The target is a PAS domain-containing protein from Rhizobium.

Target sequence: MTDPAFDTLKRLRFPLLLVSNEGLIVFASDAAQRVLLGIEIVSMPISCFVFDWERIRPVRKEPAIVDAEIFGRDGEYLAVKAVVFQLRSGGRWLSGLAIGNVDEPVQALR

Starting antibody Fv, with heavy (HC) and light (LC) chains each numbered sequentially: VH: EVQLVQSGAEVKKPGSSVKVSCKASGGTFRFISLSWVRQAPGQGLEWMGVIYYRGGVTNYAQKFQGRVTITADESTSTAYMELSSLRSEDTAVYYCARRAVSDSGSSRIYWGQGTLVTVSS VL: NFMLTQPHSVSESPGKTVTISCTRSSGSIGRLYVQWYQQRPGSAPTTVIYEYSKRPSGVPDRFSGSIDSSSNSASLTISGLKTEDEADYYCQSIDSDKAAMVFGGGTKLTVL

This is the structural model for those sequences.
Amino acid sequence: MTDPAFDTLKRLRFPLLLVSNEGLIVFASDAAQRVLLGIEIVSMPISCFVFDWERIRPVRKEPAIVDAEIFGRDGEYLAVKAVVFQLRSGGRWLSGLAIGNVDEPVQALR
Amino acid sequence: EVQLVQSGAEVKKPGSSVKVSCKASGGTFRFISLSWVRQAPGQGLEWMGVIYYRGGVTNYAQKFQGRVTITADESTSTAYMELSSLRSEDTAVYYCARRAVSDSGSSRIYWGQGTLVTVSS
Amino acid sequence: NFMLTQPHSVSESPGKTVTISCTRSSGSIGRLYVQWYQQRPGSAPTTVIYEYSKRPSGVPDRFSGSIDSSSNSASLTISGLKTEDEADYYCQSIDSDKAAMVFGGGTKLTVL
């Protein structure tokens, strides 16, 4: 992932992940790294951070809003809204995950 | 601060299996992953596979797919690597290499002392 | 899908400075962190540099790491060379597509 557009996306203030068909994180914005582990997370399985990835991963071209459960950097379980989407890059399809509402306490979820 | 202690040297016959252990102690860690890396006599470092502690996911180098199994027992802070169908070219020192987060929030690799496995007739 | 290439050997006198290169064959060296390991004869590797340029506690500040995007390489520099620095040195990065550690071939440092 050396596309110049991804260099720009890395500096975006919201958590963004791109995931290979094998379930490996191939791109993580700086915000995603801060929320999830606080260190480099590229190459790690998405299942380390997202409960039941197969249930929420994008199955259609159109972006969709999903309820996701993530495991955050301090070991806390967070329920979040996320946008899932498909992206073609480097000759392959990738699954996108844009995590919303990470700056707010998740108090309404059980 | 993190200390990794591996099981002792083993001598094995071709066609058998070996299981090497790696026990972590000391320090405060947040577990990330543990890789197994081997080094044949006079050779460089060769990655074999990894286990991630969140979710227990494993990933193996293609060369070892089907022959290697990496497991972990969180209750004893011990990881294992089992290599089956041993051949003479599997003679090597086997290292565990753990990725862990330091108290300062940086991650780095800590190495075990190595386990010599000799495969001979 | 990339290789890390190191010189096979380097030698230098005590007190001098040596630099060991680590060139990445494809994709940017700046994409994922590079670590450096020292391996003395008969011993396990130990980390001397992580995250391109950081030193673990206990590693002398005469060890330093850097990257250069124009040559697509990382470098380990050891100044004030001492005889105990004689060892094999490996660079390492991650292949994100395979979740695999990728090691350079190793560099034997001789201190004469």
């Amino acid at each position: 992932m050396t596309d110049p557009a991804f260099d720009t996306l890395k500096r975006l203030r919201f958590p963004l992940l791109l995931v290979s068909n094998e379930g490996l994180i191939v791109f993580a914005s700086d915000a995603a790294q801060r929320v999830l582990l606080g260190i480099e997370i590229v190459s790690m399985p998405i299942s380390c951070f997202v409960f039941d990835w197969e249930r929420i991963r994008p199955v259609r071209k159109e972006p969709a809003i999903v309820d996701a459960e993530i495991f955050g950097r301090d070991g806390e379980y967070l329920a979040v809204k996320a946008v899932v989407f498909q992206l073609r890059s480097g000759g392959r399809w990738l699954s996108g995950l844009a995590i919303g509402n990470v700056d707010e306490p998740v108090q309404a979820l059980r | 601060e993190v200390q990794l202690v591996q099981s002792g040297a083993e001598v094995k016959k071709p066609g058998s299996s070996v299981k090497v252990s790696c026990k972590a102690s000391g320090g405060t860690f947040r577990f990330i992953s543990l890789s197994w890396v081997r080094q044949a006599p006079g050779q460089g470092l060769e990655w074999m596979g990894v286990i991630y502690y969140r979710g227990g996911v494993t990933n193996y180098a293609q060369k070892f797919q089907g022959r290697v199994t990496i497991t972990a027992d969180e209750s004893t802070s011990t990881a294992y690597m089992e290599l089956s169908s041993l051949r003479s070219e599997d003679t090597a020192v086997y290292y565990c290499a753990r990725r862990a987060v330091s108290d300062s929030g940086s991650s780095r690799i800590y190495w075990g002392q190595g386990t010599l496995v000799t495969v001979s007739s | 899908n990339f290789m890390l290439t190191q010189p096979h050997s380097v030698s230098e006198s005590p007190g001098k400075t040596v630099t060991i290169s680590c060139t990445r064959s494809s994709g940017s060296i700046g994409r994922l962190y590079v670590q450096w390991y020292q391996q003395r004869p008969g011993s396990a590797p130990t980390t001397v540099i992580y995250e391109y340029s950081k030193r673990p506690s206990g590693v002398p500040d005469r060890f330093s790491g850097s990257i250069d995007s124009s040559s697509n390489s990382a470098s380990l520099t050891i100044s004030g060379l001492k005889t105990e620095d004689e060892a094999d040195y490996y660079c390492q990065s991650i292949d994100s597509d395979k979740a695999a550690m990728v090691f350079g071939g190793g560099t034997k440092l001789t201190v004469l």

Every structure and outcome here is a model's prediction, not an experimental result.

## Step 1: HC Y52V+G105W, LC R31L

HC Y52 rests against target M44, P45 and C48, HC G105 grazes target G38 and I39, and LC R31 brushes target E40.

The predicted affinity conferred by these substitutions trails far behind that of the parent sequence, the best design so far, which stays in place. No reliable pose emerges. Losing the tyrosine's packing is a plausible cause, though nothing is isolated.

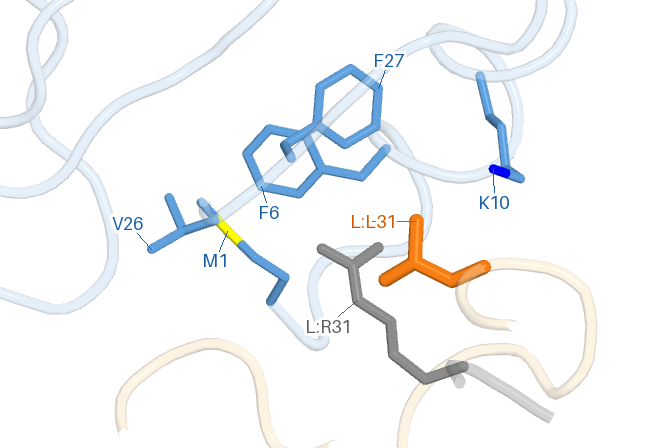
LC R31L, with the old side chain gray, the new one orange, and target M1, F6, K10, V26 and F27 blue. Here and below, any dashes link polar atoms that lie close in one sampled model; the discussion ignores those that don't recur across predictions.

## Step 2: HC V57I

HC V57, in CDR-H2, lies against target P45.

V57I is predicted to be beneficial for binding and is carried forward. Isoleucine keeps P45 and reaches target S47 and C48, although HC R54 loses target F49. The extra carbon probably covers this largely nonpolar patch better.

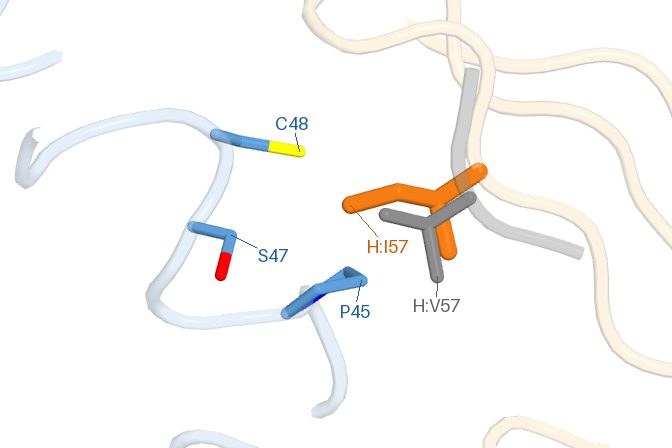
HC V57I with target P45, S47 and C48.

## Step 3: HC R54I, LC S28V+Y33K

HC R54 contacts target C48 and F71 and hydrogen-bonds to the G72 backbone. LC Y33 leans on target E40, while LC S28 has no steady partner.

With these substitutions, computed affinity falls sharply, and the parent sequence stands. The pose is uncertain. Isoleucine's side chain cannot donate a hydrogen bond, which may contribute.

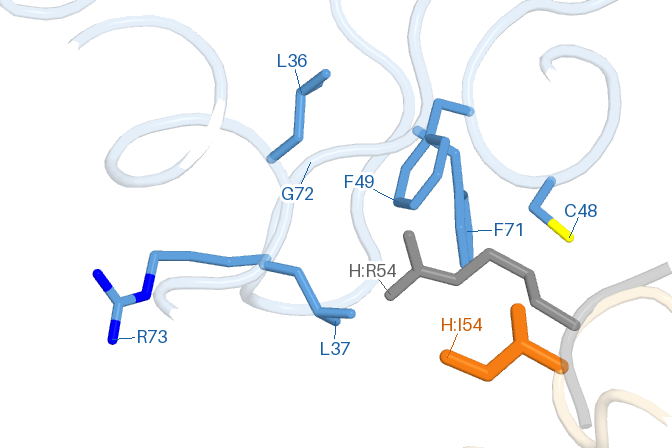
HC R54I laid onto the earlier pose, with target C48, F49, F71 and G72.

## Step 4: HC R99L, LC D97S

HC R99, in CDR-H3, hydrogen-bonds to the backbone of target E40. LC D97, in CDR-L3, forms a salt bridge with target R92.

The variant is expected to bind far less avidly than the parent sequence and is dropped. It cannot be placed confidently, and losing either polar link could be responsible.

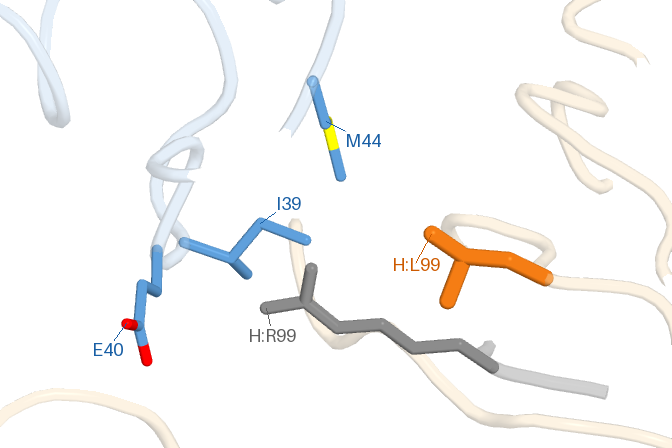
HC R99L with target I39, E40 and M44.

## Step 5: HC R30H+R99Y, LC R31T

HC R30 skims target L37 and R73, HC R99 holds the target E40 backbone, and LC R31 sits near the likewise positive target R92.

Against the target, this set makes for a far worse predicted binder and is discarded. No dependable pose is found. Any relief of repulsion seems outweighed, perhaps by the loss of HC R99.

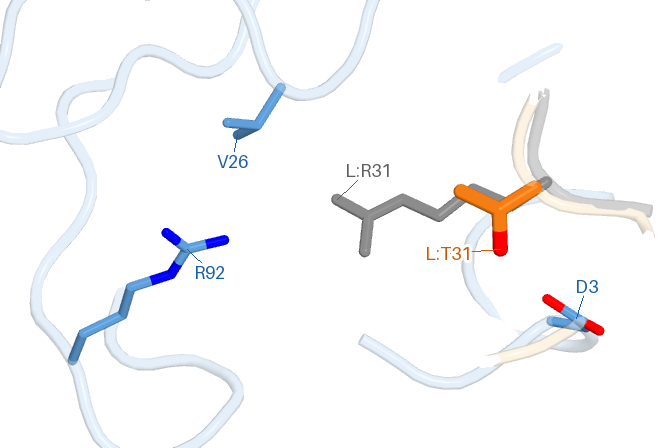
LC R31T laid onto the earlier pose, with target D3, V26 and R92.

## Step 6: HC R30W+R99V

In the parent sequence, HC R30 still brushes target L37 and R73, and HC R99 bonds to the E40 backbone.

Once these substitutions are made, the modelled interaction is severely undermined, so neither is kept. The pose is unresolved. Three sets replacing HC R99 fare alike, which implicates that arginine without isolating it.

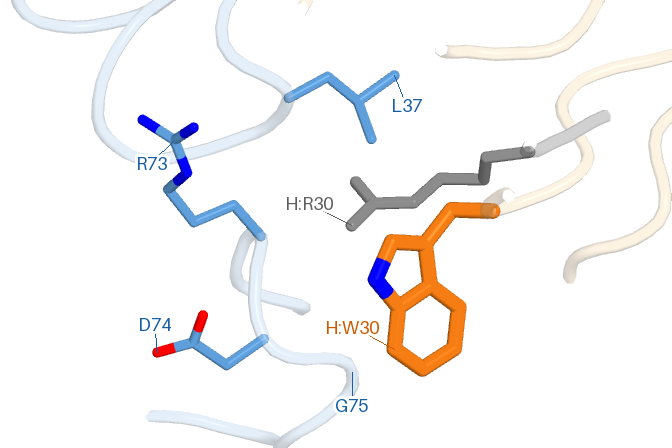
HC R30W with target L37, R73, D74 and G75.

## Step 7: HC Y52F, LC R31S+D97S

HC Y52 covers target M44, P45 and C48. LC R31 lies near target R92, with which LC D97 pairs.

The computed affinity of this variant is far below that of the parent sequence, which is retained. There is no trustworthy pose. Phenylalanine preserves the ring, so suspicion falls on the missing hydroxyl or the lost salt bridge.

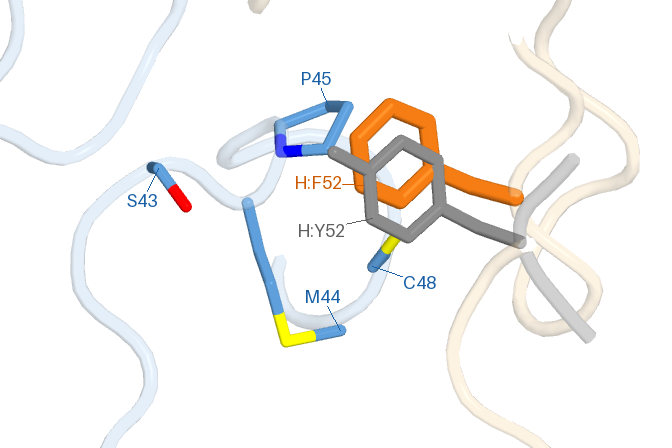
HC Y52F with target S43, M44, P45 and C48.

## Step 8: LC G30R+S96P

LC G30, in CDR-L1, makes no lasting contact, and LC S96, in CDR-L3, touches target S43.

The pair is predicted to benefit binding and joins the parent sequence. LC R30 forms a salt bridge with target D7, and LC P96 meets target V42 as well as S43. Proline may also stiffen its loop, but either substitution could supply the gain.

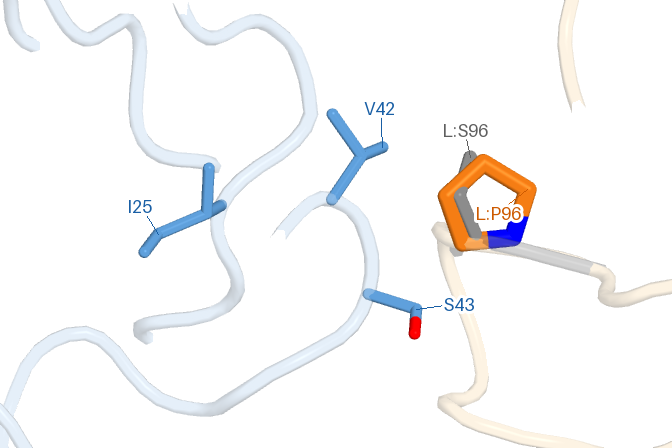
LC S96P with target I25, V42 and S43.

## Step 9: LC R31S+I94T+M101W

LC R31 now lies against target F6, still near target R92. LC I94 grazes target S43, and LC M101 has no steady contact.

With these substitutions, predicted affinity rises, and all three are kept. The pose shifts: LC S31 makes a backbone-to-backbone hydrogen bond with target M1, LC T94 brushes target L24, and LC W101 finds no partner. LC Y33 gains a hydrogen bond to target E40.

Some packing on target L37, I39 and V42 is lost, and like charges approach, LC R24 to target R92 and LC E51 to target E40. The gain may reflect the whole rearrangement.

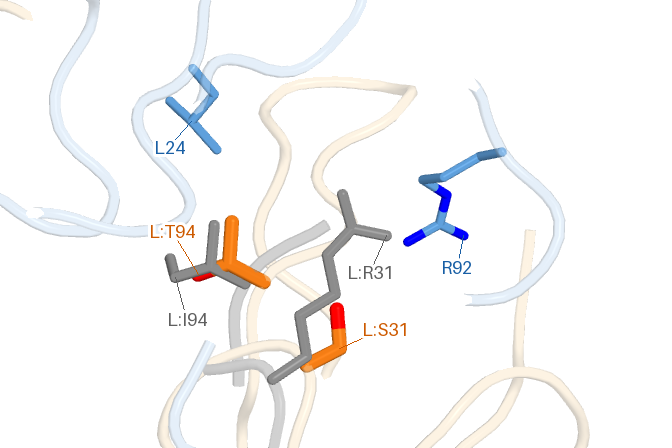
LC R31S+I94T with target L24 and R92, the old binder laid onto the new pose.

## Step 10: HC L34D+A100L+R108Y

HC L34, in CDR-H1, and HC A100 and R108, in CDR-H3, have no stable contact with the target.

The variant is expected to bind more avidly than the parent sequence and replaces it. The new residues also lack steady contacts, though LC L32 now reaches target S43. The contacts explain little here, and an indirect effect on loop shape is possible.

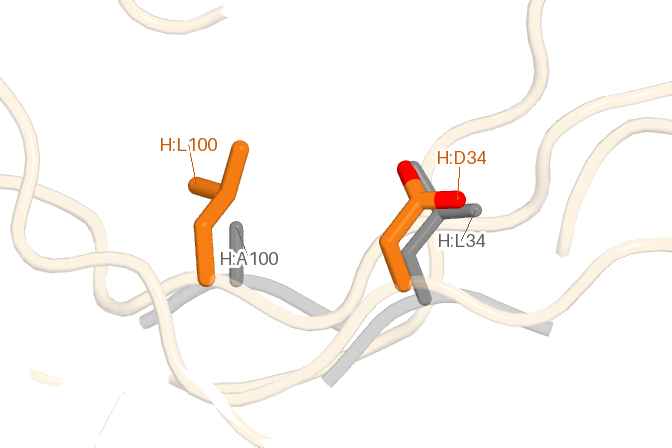
HC L34D+A100L, with no target residue close enough to draw.

## Step 11: HC R30E, LC D95Y

HC R30 now hydrogen-bonds to the backbone of target L37, while LC D95 skims target L24.

These substitutions make for a much worse binder in the model and are rejected. HC E30 merely grazes L37, LC Y95 remains marginal, and LC D97 loses its salt bridge with target R92. The lost polar links probably outweigh new packing by HC I32 and LC P96.

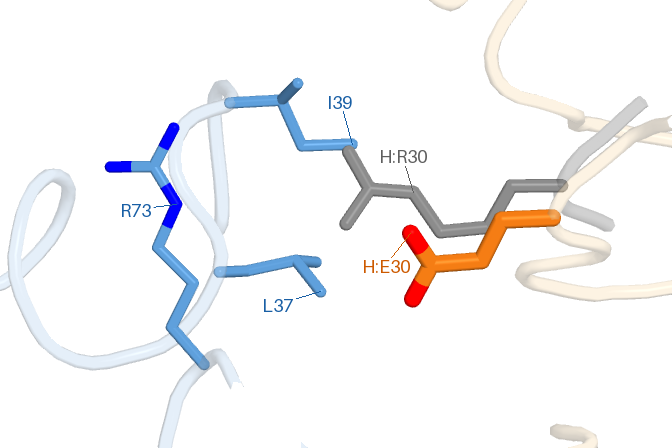
HC R30E with target L37, I39 and R73.

## Step 12: LC R30I

LC R30 now rests on target T2 and P4 and hydrogen-bonds to the T2 backbone.

Once R30I is made, the predicted interaction stays about as strong, and the parent sequence keeps its arginine. Isoleucine settles against target D3 instead, while HC I57 loses target C48. Positive charge therefore seems dispensable at this position.

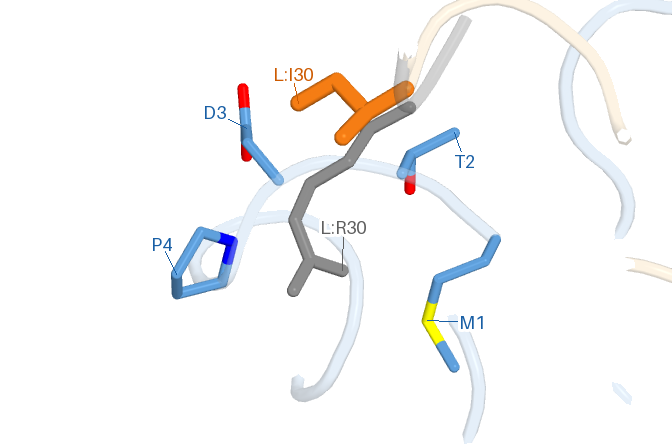
LC R30I with target M1, T2, D3 and P4.

## Step 13: HC R30Q, LC E51R+Y52L

HC R30 bonds to the target L37 backbone. In CDR-L2, LC E51 presses against the likewise negative target E40, and LC Y52 contacts target T2.

The predicted affinity conferred by this set falls far short of that of the parent sequence, so it is dropped. LC R51 gains a salt bridge with E40, but HC Q30 only brushes L37, LC L52 leaves T2, LC R30 loses a hydrogen bond to T2, and HC I57 loses target P45. One improved charge pair apparently cannot offset these losses.

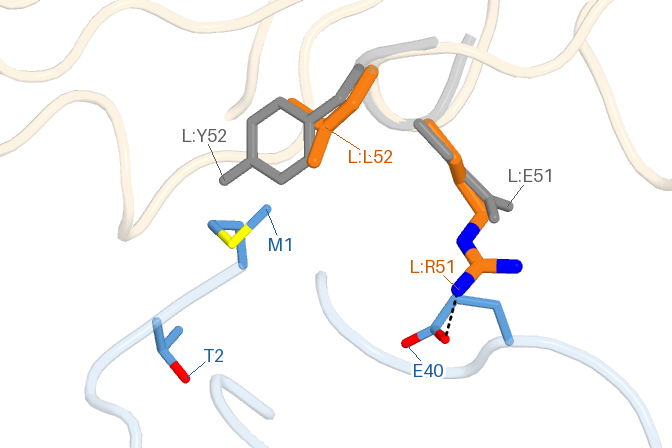
LC E51R+Y52L with target M1, T2 and E40.

## Step 14: HC Y52A

HC Y52, in CDR-H2, spans target M44, P45 and C48.

Y52A is predicted to be highly detrimental to binding and is not kept. No reliable pose remains. This lone substitution isolates the position: a methyl group presumably cannot cover the surface that tyrosine does.

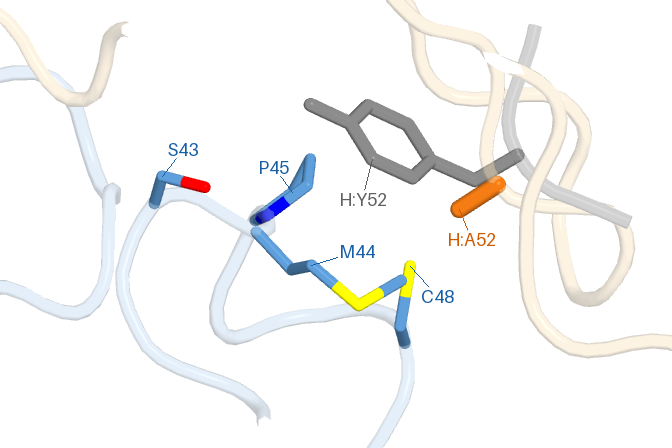
HC Y52A with target S43, M44, P45 and C48.

## Step 15: HC R54M+N59R, LC Y33R

HC R54 hydrogen-bonds to the backbones of target L36, C48, F71 and G72 and lies against C48, F49 and F71. HC N59 grazes target P45. LC Y33 contacts target T2 and hydrogen-bonds to E40.

With these substitutions, computed affinity falls steeply, and the parent sequence stands. HC M54 keeps the packing but loses the hydrogen bonds. HC R59 bonds to the target E22 backbone, and LC R33 pairs with target E40 but approaches the positive target K10. LC R30 also loses its bonds to target T2. Methionine's inability to replace arginine as a donor is one plausible cause.

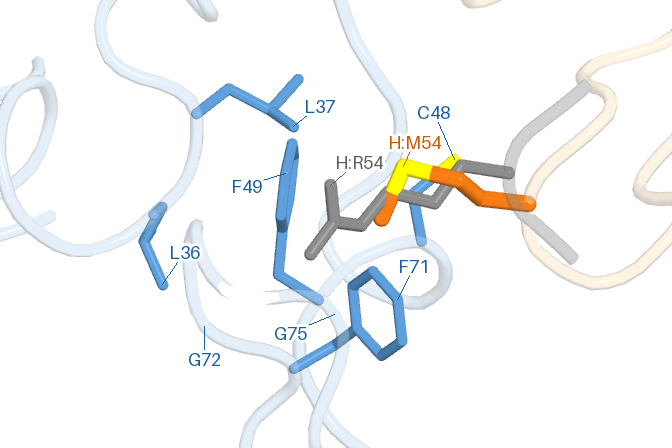
HC R54M with target L36, L37, C48, F49, F71 and G72.

## What the predictions favor

The best design, from step 10, carries HC L34D+V57I+A100L+R108Y and LC G30R+R31S+I94T+S96P+M101W. It is predicted to bind far better than the start, with a confidently modelled interface.

Final sequence: VH: EVQLVQSGAEVKKPGSSVKVSCKASGGTFRFISDSWVRQAPGQGLEWMGVIYYRGGITNYAQKFQGRVTITADESTSTAYMELSSLRSEDTAVYYCARRLVSDSGSSYIYWGQGTLVTVSS VL: NFMLTQPHSVSESPGKTVTISCTRSSGSIRSLYVQWYQQRPGSAPTTVIYEYSKRPSGVPDRFSGSIDSSSNSASLTISGLKTEDEADYYCQSTDPDKAAWVFGGGTKLTVL

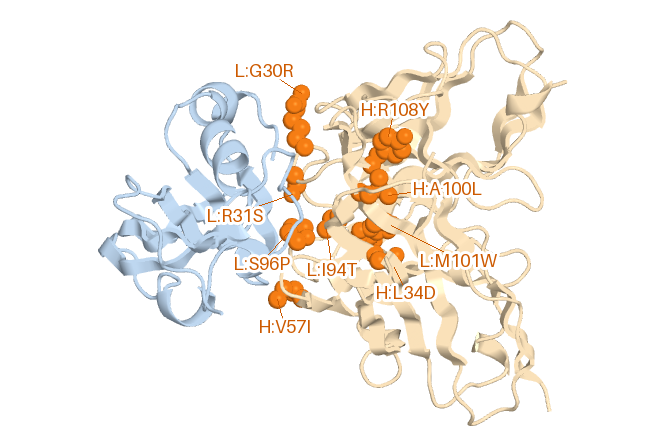
The final complex, with the target pale blue, the binder pale orange and side chains that differ from the start as orange spheres.

The clearest predicted preference is for substantial packing over target M44 to C48, with tyrosine at HC 52 and isoleucine at HC 57, each supported by a single substitution. Combined substitutions suggest keeping arginines at HC 30, 54 and 99 to hydrogen-bond to the target backbone, aspartate at LC 97 opposite target R92, and tyrosine at LC 33 beside target E40.

The predictions also favor the sets that put serine at LC 31, by the target's N-terminus, and proline at LC 96, which ends up against target S20 and V26. LC 30 accepts arginine or isoleucine. They disfavor shrinking HC 52, and giving up established hydrogen bonds for nonpolar bulk or a new salt bridge with target E40.